User: The target is a PaaI family thioesterase from unclassified Methanomassiliicoccales, possibly one domain of it: MCVWESFLPKDVCERLRRIMDVQFVVDLGIETRSITEEGEVRCVMNAGDKINAMGGAHGGAIFALADQAFAIASNLGKEPQVALVASINYIRPGKGMLEAVARRTSDTRRTSLYEVRVFDDGELVAVFQGTGYKINGVKSEPLAIGQL
The starting minibinder, 63 residues long, is: SYLSAAYSVAFEFVRENKEKADSVLRLEFFDAAYELAIEFKRSGGSEEDLARELRAELERILS

Co-folded model of the target and the binder:
Amino acid sequence: MCVWESFLPKDVCERLRRIMDVQFVVDLGIETRSITEEGEVRCVMNAGDKINAMGGAHGGAIFALADQAFAIASNLGKEPQVALVASINYIRPGKGMLEAVARRTSDTRRTSLYEVRVFDDGELVAVFQGTGYKINGVKSEPLAIGQL
Amino acid sequence: SYLSAAYSVAFEFVRENKEKADSVLRLEFFDAAYELAIEFKRSGGSEEDLARELRAELERILS
């Protein structure tokens, strides 16, 4: 039993395990290093086997790393969330062992905002902003976004 | 850096143990890698010794 399971409800822990074990994430080698009681999430990824033609990690891989940290951070509460908006600004090439740090920046009834910073040995590589949309117990009638 | 060396060992260990290393174990591996790297940075030990000690610890966690 890992440390984060000691302070989270069992159903939340089961949800987080499913998020961590998605095949896409496993195939990219994205691993969760820590989840704190304050809701900070740290994920790591080796950039070295994802180098693009320009010598840095593929932008899509960096996005996936940040998105994973966001997905975990936004799903620590009782209410599961889905991504509503995600955007990334690339600052520097990432070439080594990358670490994404996710923190909540705001929380409202239906949404919450997260910032994810991606580092390569302490140097900022990218900044990601994510908006989570809270799925609030409507089990028989999924939200029909995009009917129009 | 110590952290980069430690994570490299942890990633290699996961690849070697794909069938046994579930998400809980993988988190324990990377937490152990982080903690030992911080300890070695403080003490000034070699990255070679860090890698050796970390692998032994990961083997204990897996067993």
């Amino acid at each position: 039993m890992c440390v984060w399971e000691s302070f989270l409800p069992k159903d939340v822990c089961e949800r987080l395990r499913r998020i961590m074990d998605v095949q896409f994430v496993v195939d990219l080698g994205i691993e969760t290093r820590s989840i704190t009681e304050e809701g900070e999430v740290r994920c790591v990824m080796n950039a070295g086997d994802k180098i693009n033609a320009m010598g840095g990690a593929h932008g899509g891989a960096i996005f996936a790393l940040a998105d994973q940290a966001f997905a975990i951070a936004s799903n620590l509460g009782k209410e599961p969330q889905v991504a509503l908006v995600a955007s990334i600004n690339y600052i520097r090439p990432g070439k080594g062992m990358l670490e994404a740090v996710a923190r909540r920046t705001s929380d409202t009834r239906r949404t919450s905002l997260y910032e994810v910073r991606v580092f390569d040995d302490g140097e900022l590589v990218a900044v990601f902003q994510g908006t989570g949309y809270k799925i609030n117990g409507v089990k028989s009638e999924p939200l029909a976004i995009g009917q129009l | 850096s110590y952290l980069s060396a430690a994570y490299s060992v942890a990633f290699e260990f996961v690849r070697e143990n794909k069938e046994k290393a579930d998400s809980v174990l993988r988190l324990e591996f990377f937490d152990a890698a982080y903690e030992l790297a911080i300890e070695f940075k403080r003490s000034g030990g070699s990255e070679e010794d860090l890698a050796r000690e970390l692998r032994a610890e990961l083997e204990r966690i897996l067993s």
Where does the binder sit?

Model: Two binder helices cover a patch of target helix, strand and loop. On helix 1, the binder's Tyr7 hydrogen-bonds to target Arg33 and lies against Val44 and Met97, while Phe11 packs against Glu31, Val44, Met45, Asn46 and Met97. On helix 2, Ser23 meets Met20 and Asp21, Val24 meets Cys2 and Arg17, and Arg26 forms salt bridges with Asp21 and Glu31. Leu27 covers Trp4, Thr32 and Arg33; Phe30 covers Glu31, Arg33 and Val44; Tyr34 rests on Arg33. In the N-terminal loop, Ser1 hydrogen-bonds to Asp121. All structures and binding effects discussed here are computed predictions; none has been measured.

User: The first candidate is D31K, which turns an acid into a base on helix 2. How does it fare?

Model: It is predicted to diminish binding sharply, so the starting design remains the incumbent. Asp31 has only light contact with the target's Arg33. Lysine would bring a second positive charge near that arginine, and repulsion is a likely reason. The model offers no trustworthy pose to check this against.

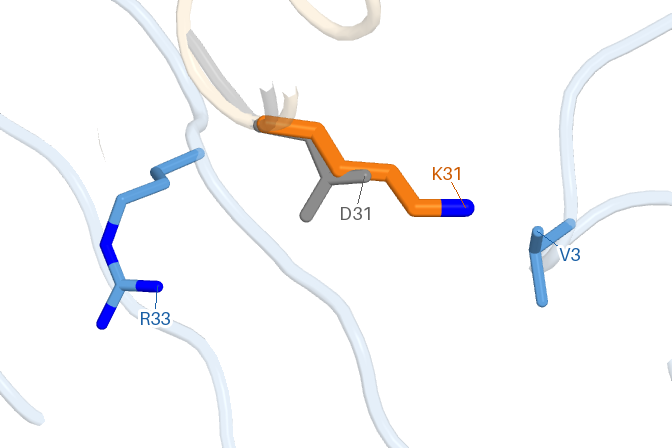
D31K laid onto the earlier design's pose, with the old side chain gray, the new one orange and target residues Val3 and Arg33 blue. Dashes in these pictures mark polar contacts in a single prediction; the discussion ignores those that don't recur across predictions.

User: Next is S1R + F11H + V14H, one edit in the loop and two on helix 1.

Model: This candidate ranks far lower in silico, and the incumbent stays. Before the edits, Ser1 bonds to Asp121, Phe11 fills a largely hydrophobic patch and Val14 lightly touches Glu31. Histidine is more polar than phenylalanine, which may weaken the packing at position 11. With no reliable pose and three edits at once, the blame can't be assigned.

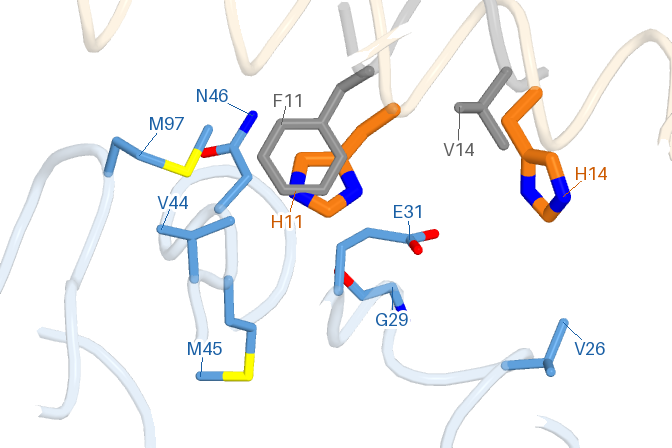
F11H and V14H, with target residues Val26, Gly29, Glu31, Val44, Met45, Asn46 and Met97.

User: What about F11T + L27M + Y34W, which touches both helices?

Model: It underperforms the incumbent in silico and is not kept. Phe11, Leu27 and Tyr34 all have target contacts to lose, and the new arrangement is too uncertain to read. Threonine is much smaller than phenylalanine, so lost packing at position 11 is one plausible cause, but this candidate doesn't separate the three edits.

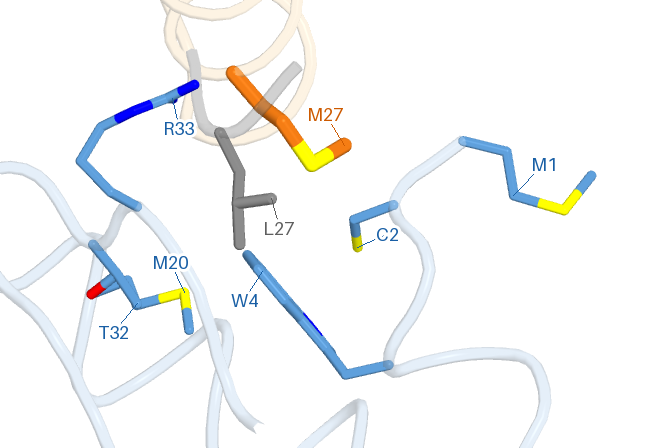
L27M, with target residues Met1, Cys2, Trp4, Met20, Thr32 and Arg33.

User: Now a single edit near the start of helix 2: S23W.

Model: Binding is predicted to diminish, so the incumbent holds. Ser23 is small, touches Met20 and hydrogen-bonds to Asp21. Tryptophan is far bulkier and may simply not fit there, though the model gives no dependable pose to confirm it.

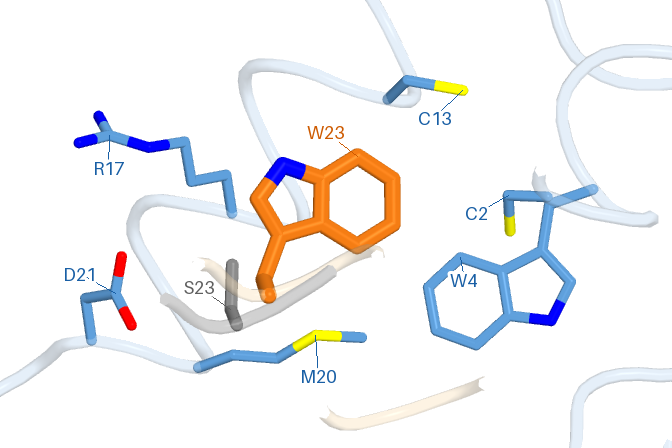
S23W, with target residues Cys2, Trp4, Cys13, Arg17, Met20 and Asp21.

User: L27M comes back, this time alone.

Model: On its own, it outperforms the incumbent in silico and is carried forward. Leu27 already covers Trp4, Thr32 and Arg33; Met27 keeps all three and adds Ser34 and Ile35. Methionine's longer, flexible side chain probably explains the extra reach. The result also suggests that L27M was not what spoiled the earlier triple edit.

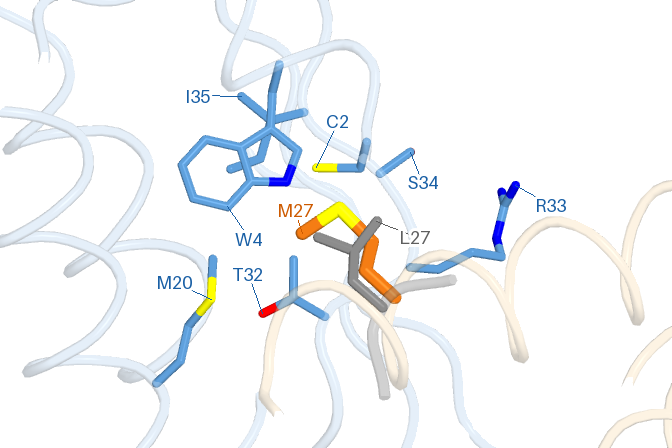
L27M, with target residues Cys2, Trp4, Met20, Thr32, Arg33, Ser34 and Ile35.

User: With Met27 in place, the next candidate is E28L, replacing a charged side chain with a hydrophobic one.

Model: Predicted binding is essentially unchanged, and the edit is not adopted. Glu28 rests on Cys2, and so does Leu28. Met27 picks up Cys2 as well, but that small gain doesn't move the ranking. The charge at position 28 seems to matter little here.

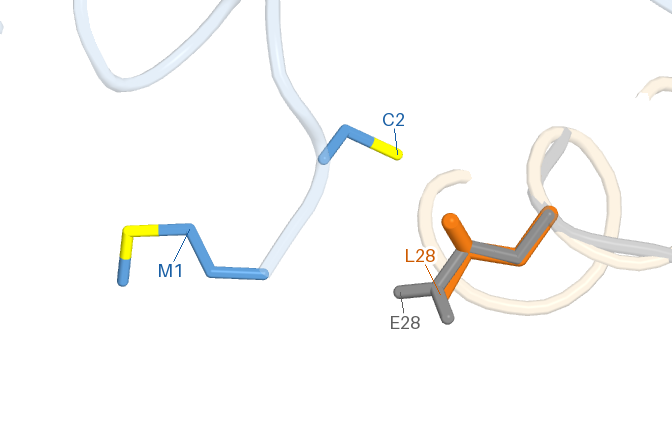
E28L, with target residues Met1 and Cys2.

User: Then V14E + V24F + E28D.

Model: This one ranks lower, and the incumbent stays. The contacts are mixed. Phe24 reaches well beyond Val24's Cys2 and Arg17, adding Glu5, Cys13, Leu16 and Met20. Asp28 has a looser hold than Glu28, while Glu14 sits close to the target's Glu31. Repulsion between those two acids may outweigh the new packing, but the edits aren't separated.

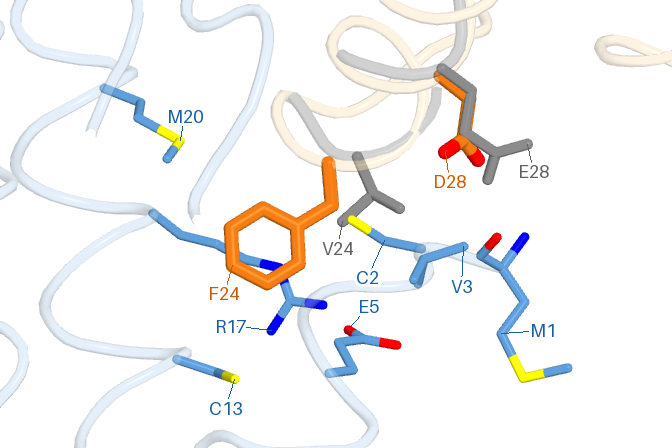
V24F and E28D, with target residues Met1, Cys2, Val3, Glu5, Cys13, Arg17 and Met20.

User: A gentler change at the same helix 2 position: V24I.

Model: It comes out level with the incumbent in silico, so valine is retained. Ile24 keeps Cys2 and Arg17 and adds Trp4. One extra carbon is a small change in size, which fits the flat result.

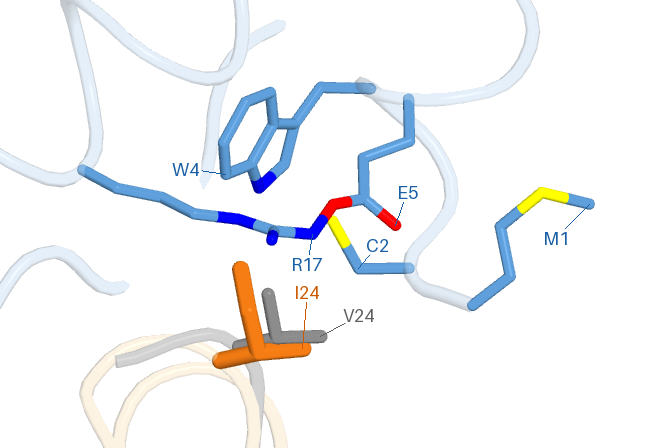
V24I, with target residues Met1, Cys2, Trp4, Glu5 and Arg17.

User: What does S1N + S23I + Y34W do?

Model: It is predicted to diminish binding greatly, and none of it is kept. The contacts don't explain why. Asn1 still bonds to Asp121, Ile23 touches Arg17 as well as Met20, and Trp34 stays on Arg33. Elsewhere, Val24 loses Arg17 and Met27 loses Arg33, which seems modest for so large a drop.

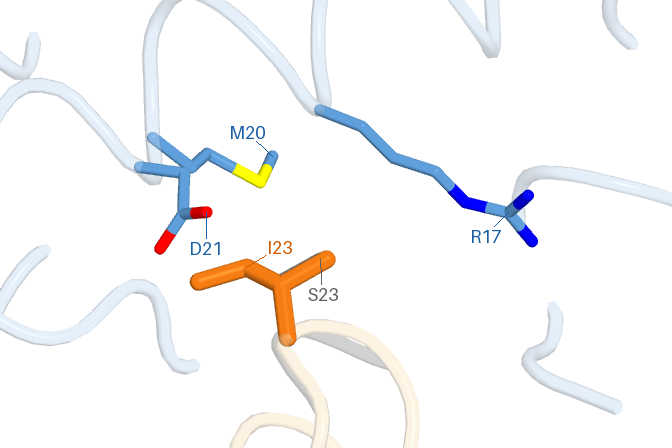
S23I, with target residues Arg17, Met20 and Asp21.

User: Next, Y7F + F11R + M27F, three edits at the heart of the interface.

Model: The candidate ranks far lower, and the incumbent stands. The whole pose shifts. Phe7 loses the hydrogen bonds Tyr7 makes to Arg33 and Glu99. Arg11 leaves the hydrophobic patch for Gly29, the backbone of Asp27 and a salt bridge with Asp49, with Lys50's like charge nearby. Phe27 gives up Thr32, Arg33, Ser34 and Ile35. Placing a charge where Phe11 packed is a likely contributor, though not an isolated one.

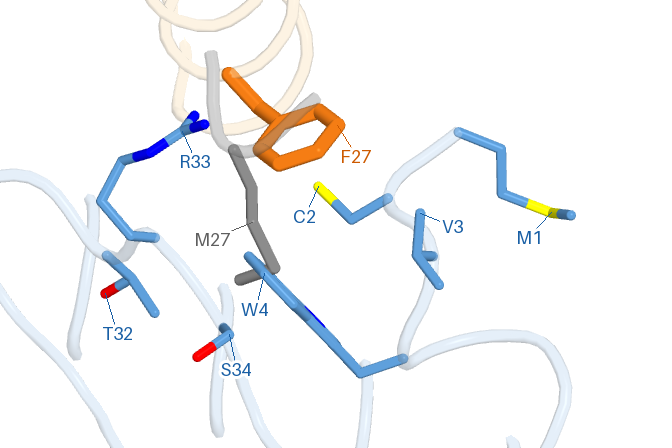
M27F, with target residues Met1, Cys2, Val3, Trp4, Thr32, Arg33 and Ser34.

User: And L3T + A6G + E35R, at positions with no steady target contact?

Model: Together, these edits are predicted to boost binding, and all three are carried forward. The interface gives no clear reason: Thr3 makes only slight contact with Asp121, Gly6 and Arg35 make no steady contact, and Phe30 even loses Val44. The benefit belongs to the set, not to any one member.

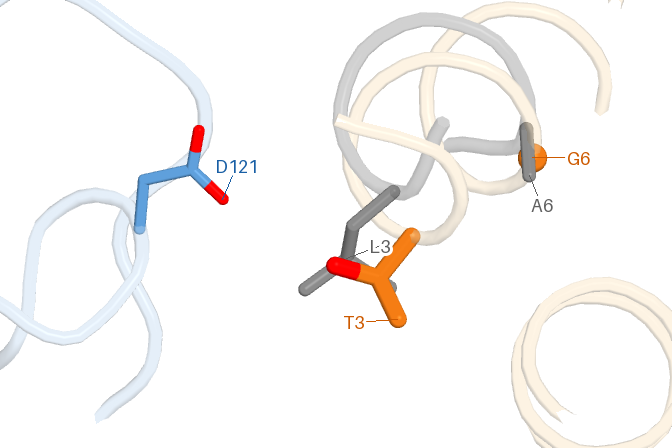
L3T and A6G, with target residue Asp121.

User: On that new incumbent, Y7K + F11L + E28A.

Model: In silico it falls far behind, so nothing changes. Tyr7 bonds to Arg33 and Glu99 and packs on Val44 and Met97. Lysine would put a positive charge near Arg33, which may repel it. Leu11 is also smaller than Phe11, and no convincing pose emerges to weigh the edits separately.

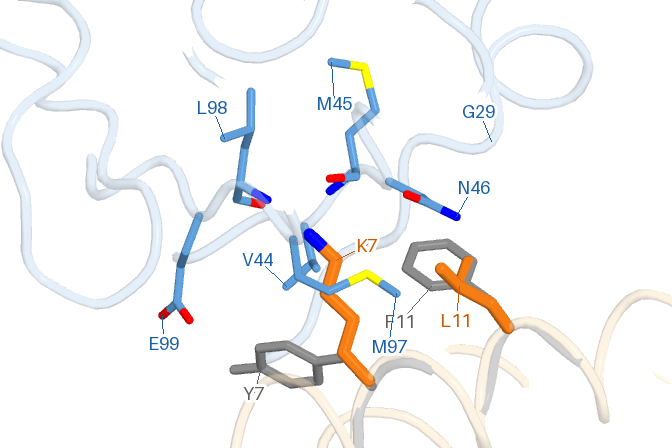
Y7K and F11L laid onto the earlier design's pose, with target residues Gly29, Val44, Met45, Asn46, Met97, Leu98 and Glu99.

User: F30Y adds just one hydroxyl group on helix 2. Does that matter?

Model: Yes, a great deal: this candidate ranks far lower, and Phe30 stays. Tyr30 itself keeps Glu31 and Arg33 and gains Val44, but the neighboring Phe11 loses Val44 and Met45. The added polar group may disturb the packing around it, although the contact changes only partly account for so large a drop.

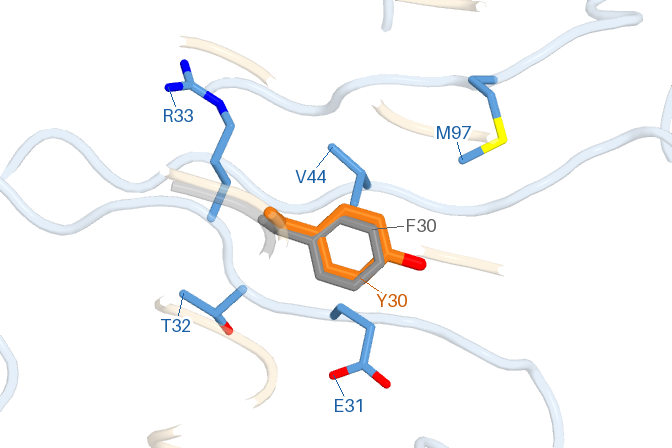
F30Y, with target residues Glu31, Thr32, Arg33, Val44 and Met97.

User: Now R26Q, which removes a positive charge from helix 2.

Model: Predicted binding diminishes sharply, and the arginine is retained. Arg26 forms salt bridges with both Asp21 and Glu31. Glutamine is neutral and can't replace either, which probably explains the loss, even without a reliable pose for the variant.

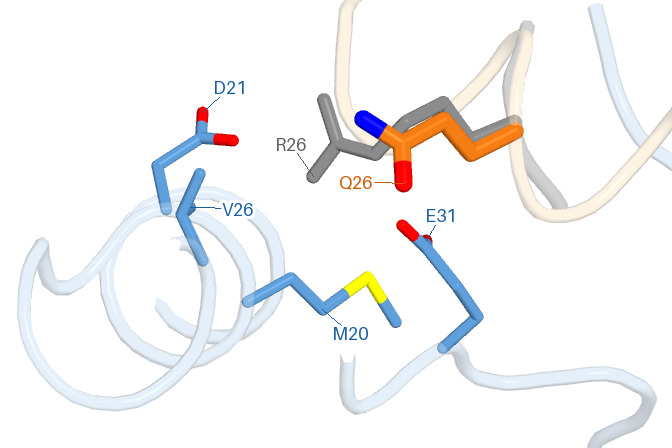
R26Q laid onto the earlier design's pose, with target residues Met20, Asp21, Val26 and Glu31.

User: V24F was seen earlier in a group. How does it do alone?

Model: It outperforms the incumbent in silico and is carried forward. Val24 touches Cys2 and Arg17; Phe24 keeps Arg17 and takes in Trp4, Glu5, Cys13, Leu16 and Met20. Met27 also gains Met20, and Phe30 regains Val44. The larger aromatic ring likely fills space that valine leaves open.

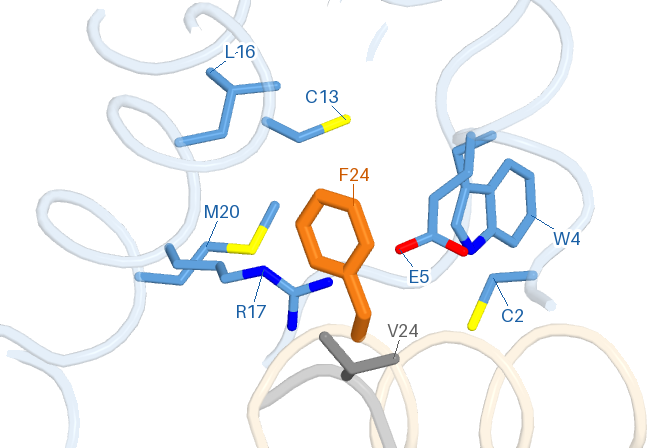
V24F, with target residues Cys2, Trp4, Glu5, Cys13, Leu16, Arg17 and Met20.

User: And S4N + F11E + L25D?

Model: This is predicted to diminish binding severely, and the incumbent is unchanged. Ser4 touches Met97, Leu25 has no steady target contact, and Phe11 packs on Glu31, Val44, Met45 and Met97. Glutamate at position 11 would put an acid beside Glu31, a probable problem, but the edits came together and the pose is unreliable.

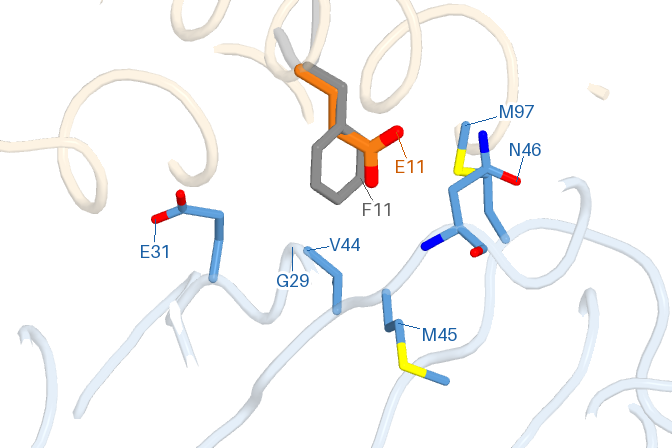
F11E laid onto the earlier design's pose, with target residues Gly29, Glu31, Val44, Met45, Asn46 and Met97.

User: So which design ends up on top?

Model: The incumbent carrying L3T + A6G + V24F + L27M + E35R. It ranks far higher than the starting design in silico, and its modelled interface is confident. Its sequence is: SYTSAGYSVAFEFVRENKEKADSFLRMEFFDAAYRLAIEFKRSGGSEEDLARELRAELERILS

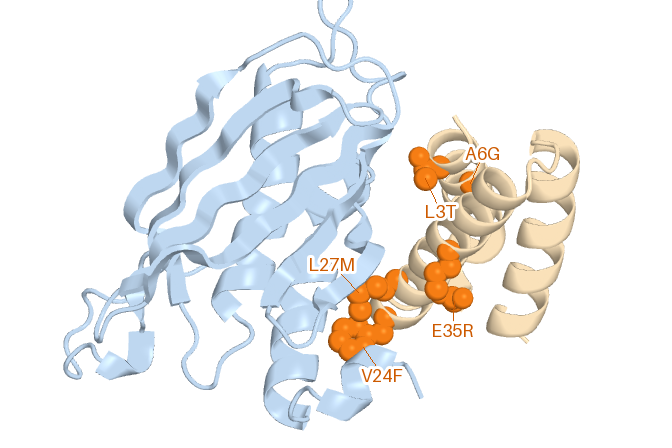
The whole final complex, with the target pale blue, the binder pale orange and the side chains that differ from the start shown as orange spheres.

User: What does this target seem to want from a binder?

Model: The predictions favor a hydrophobic core flanked by well-placed charge. At position 24, a large aromatic suits the pocket around Trp4, Cys13, Leu16 and Met20; valine and isoleucine rank lower. At 27, flexible methionine beats leucine, while phenylalanine appears only in a losing group. Position 30 favors phenylalanine, since tyrosine alone costs a great deal.

Position 11 also appears to need phenylalanine against Val44, Met45 and Met97. Threonine, histidine, arginine, leucine and glutamate all appear in losing candidates, but always with other edits. The same doubt applies to Tyr7, whose bonds to Arg33 and Glu99 look worth keeping.

For charge, the predictions favor arginine at 26, facing Asp21 and Glu31, and disfavor lysine at 31, near Arg33. An acid at 14, close to Glu31, looks risky but was never tested alone. Position 23 favors small serine over tryptophan, and position 28 tolerates leucine. Tryptophan at 34 and changes to Ser1 appear only in losing groups, so their own effects remain open. The gain from positions 3, 6 and 35 is a reminder that residues away from the interface can matter for reasons the contacts don't reveal.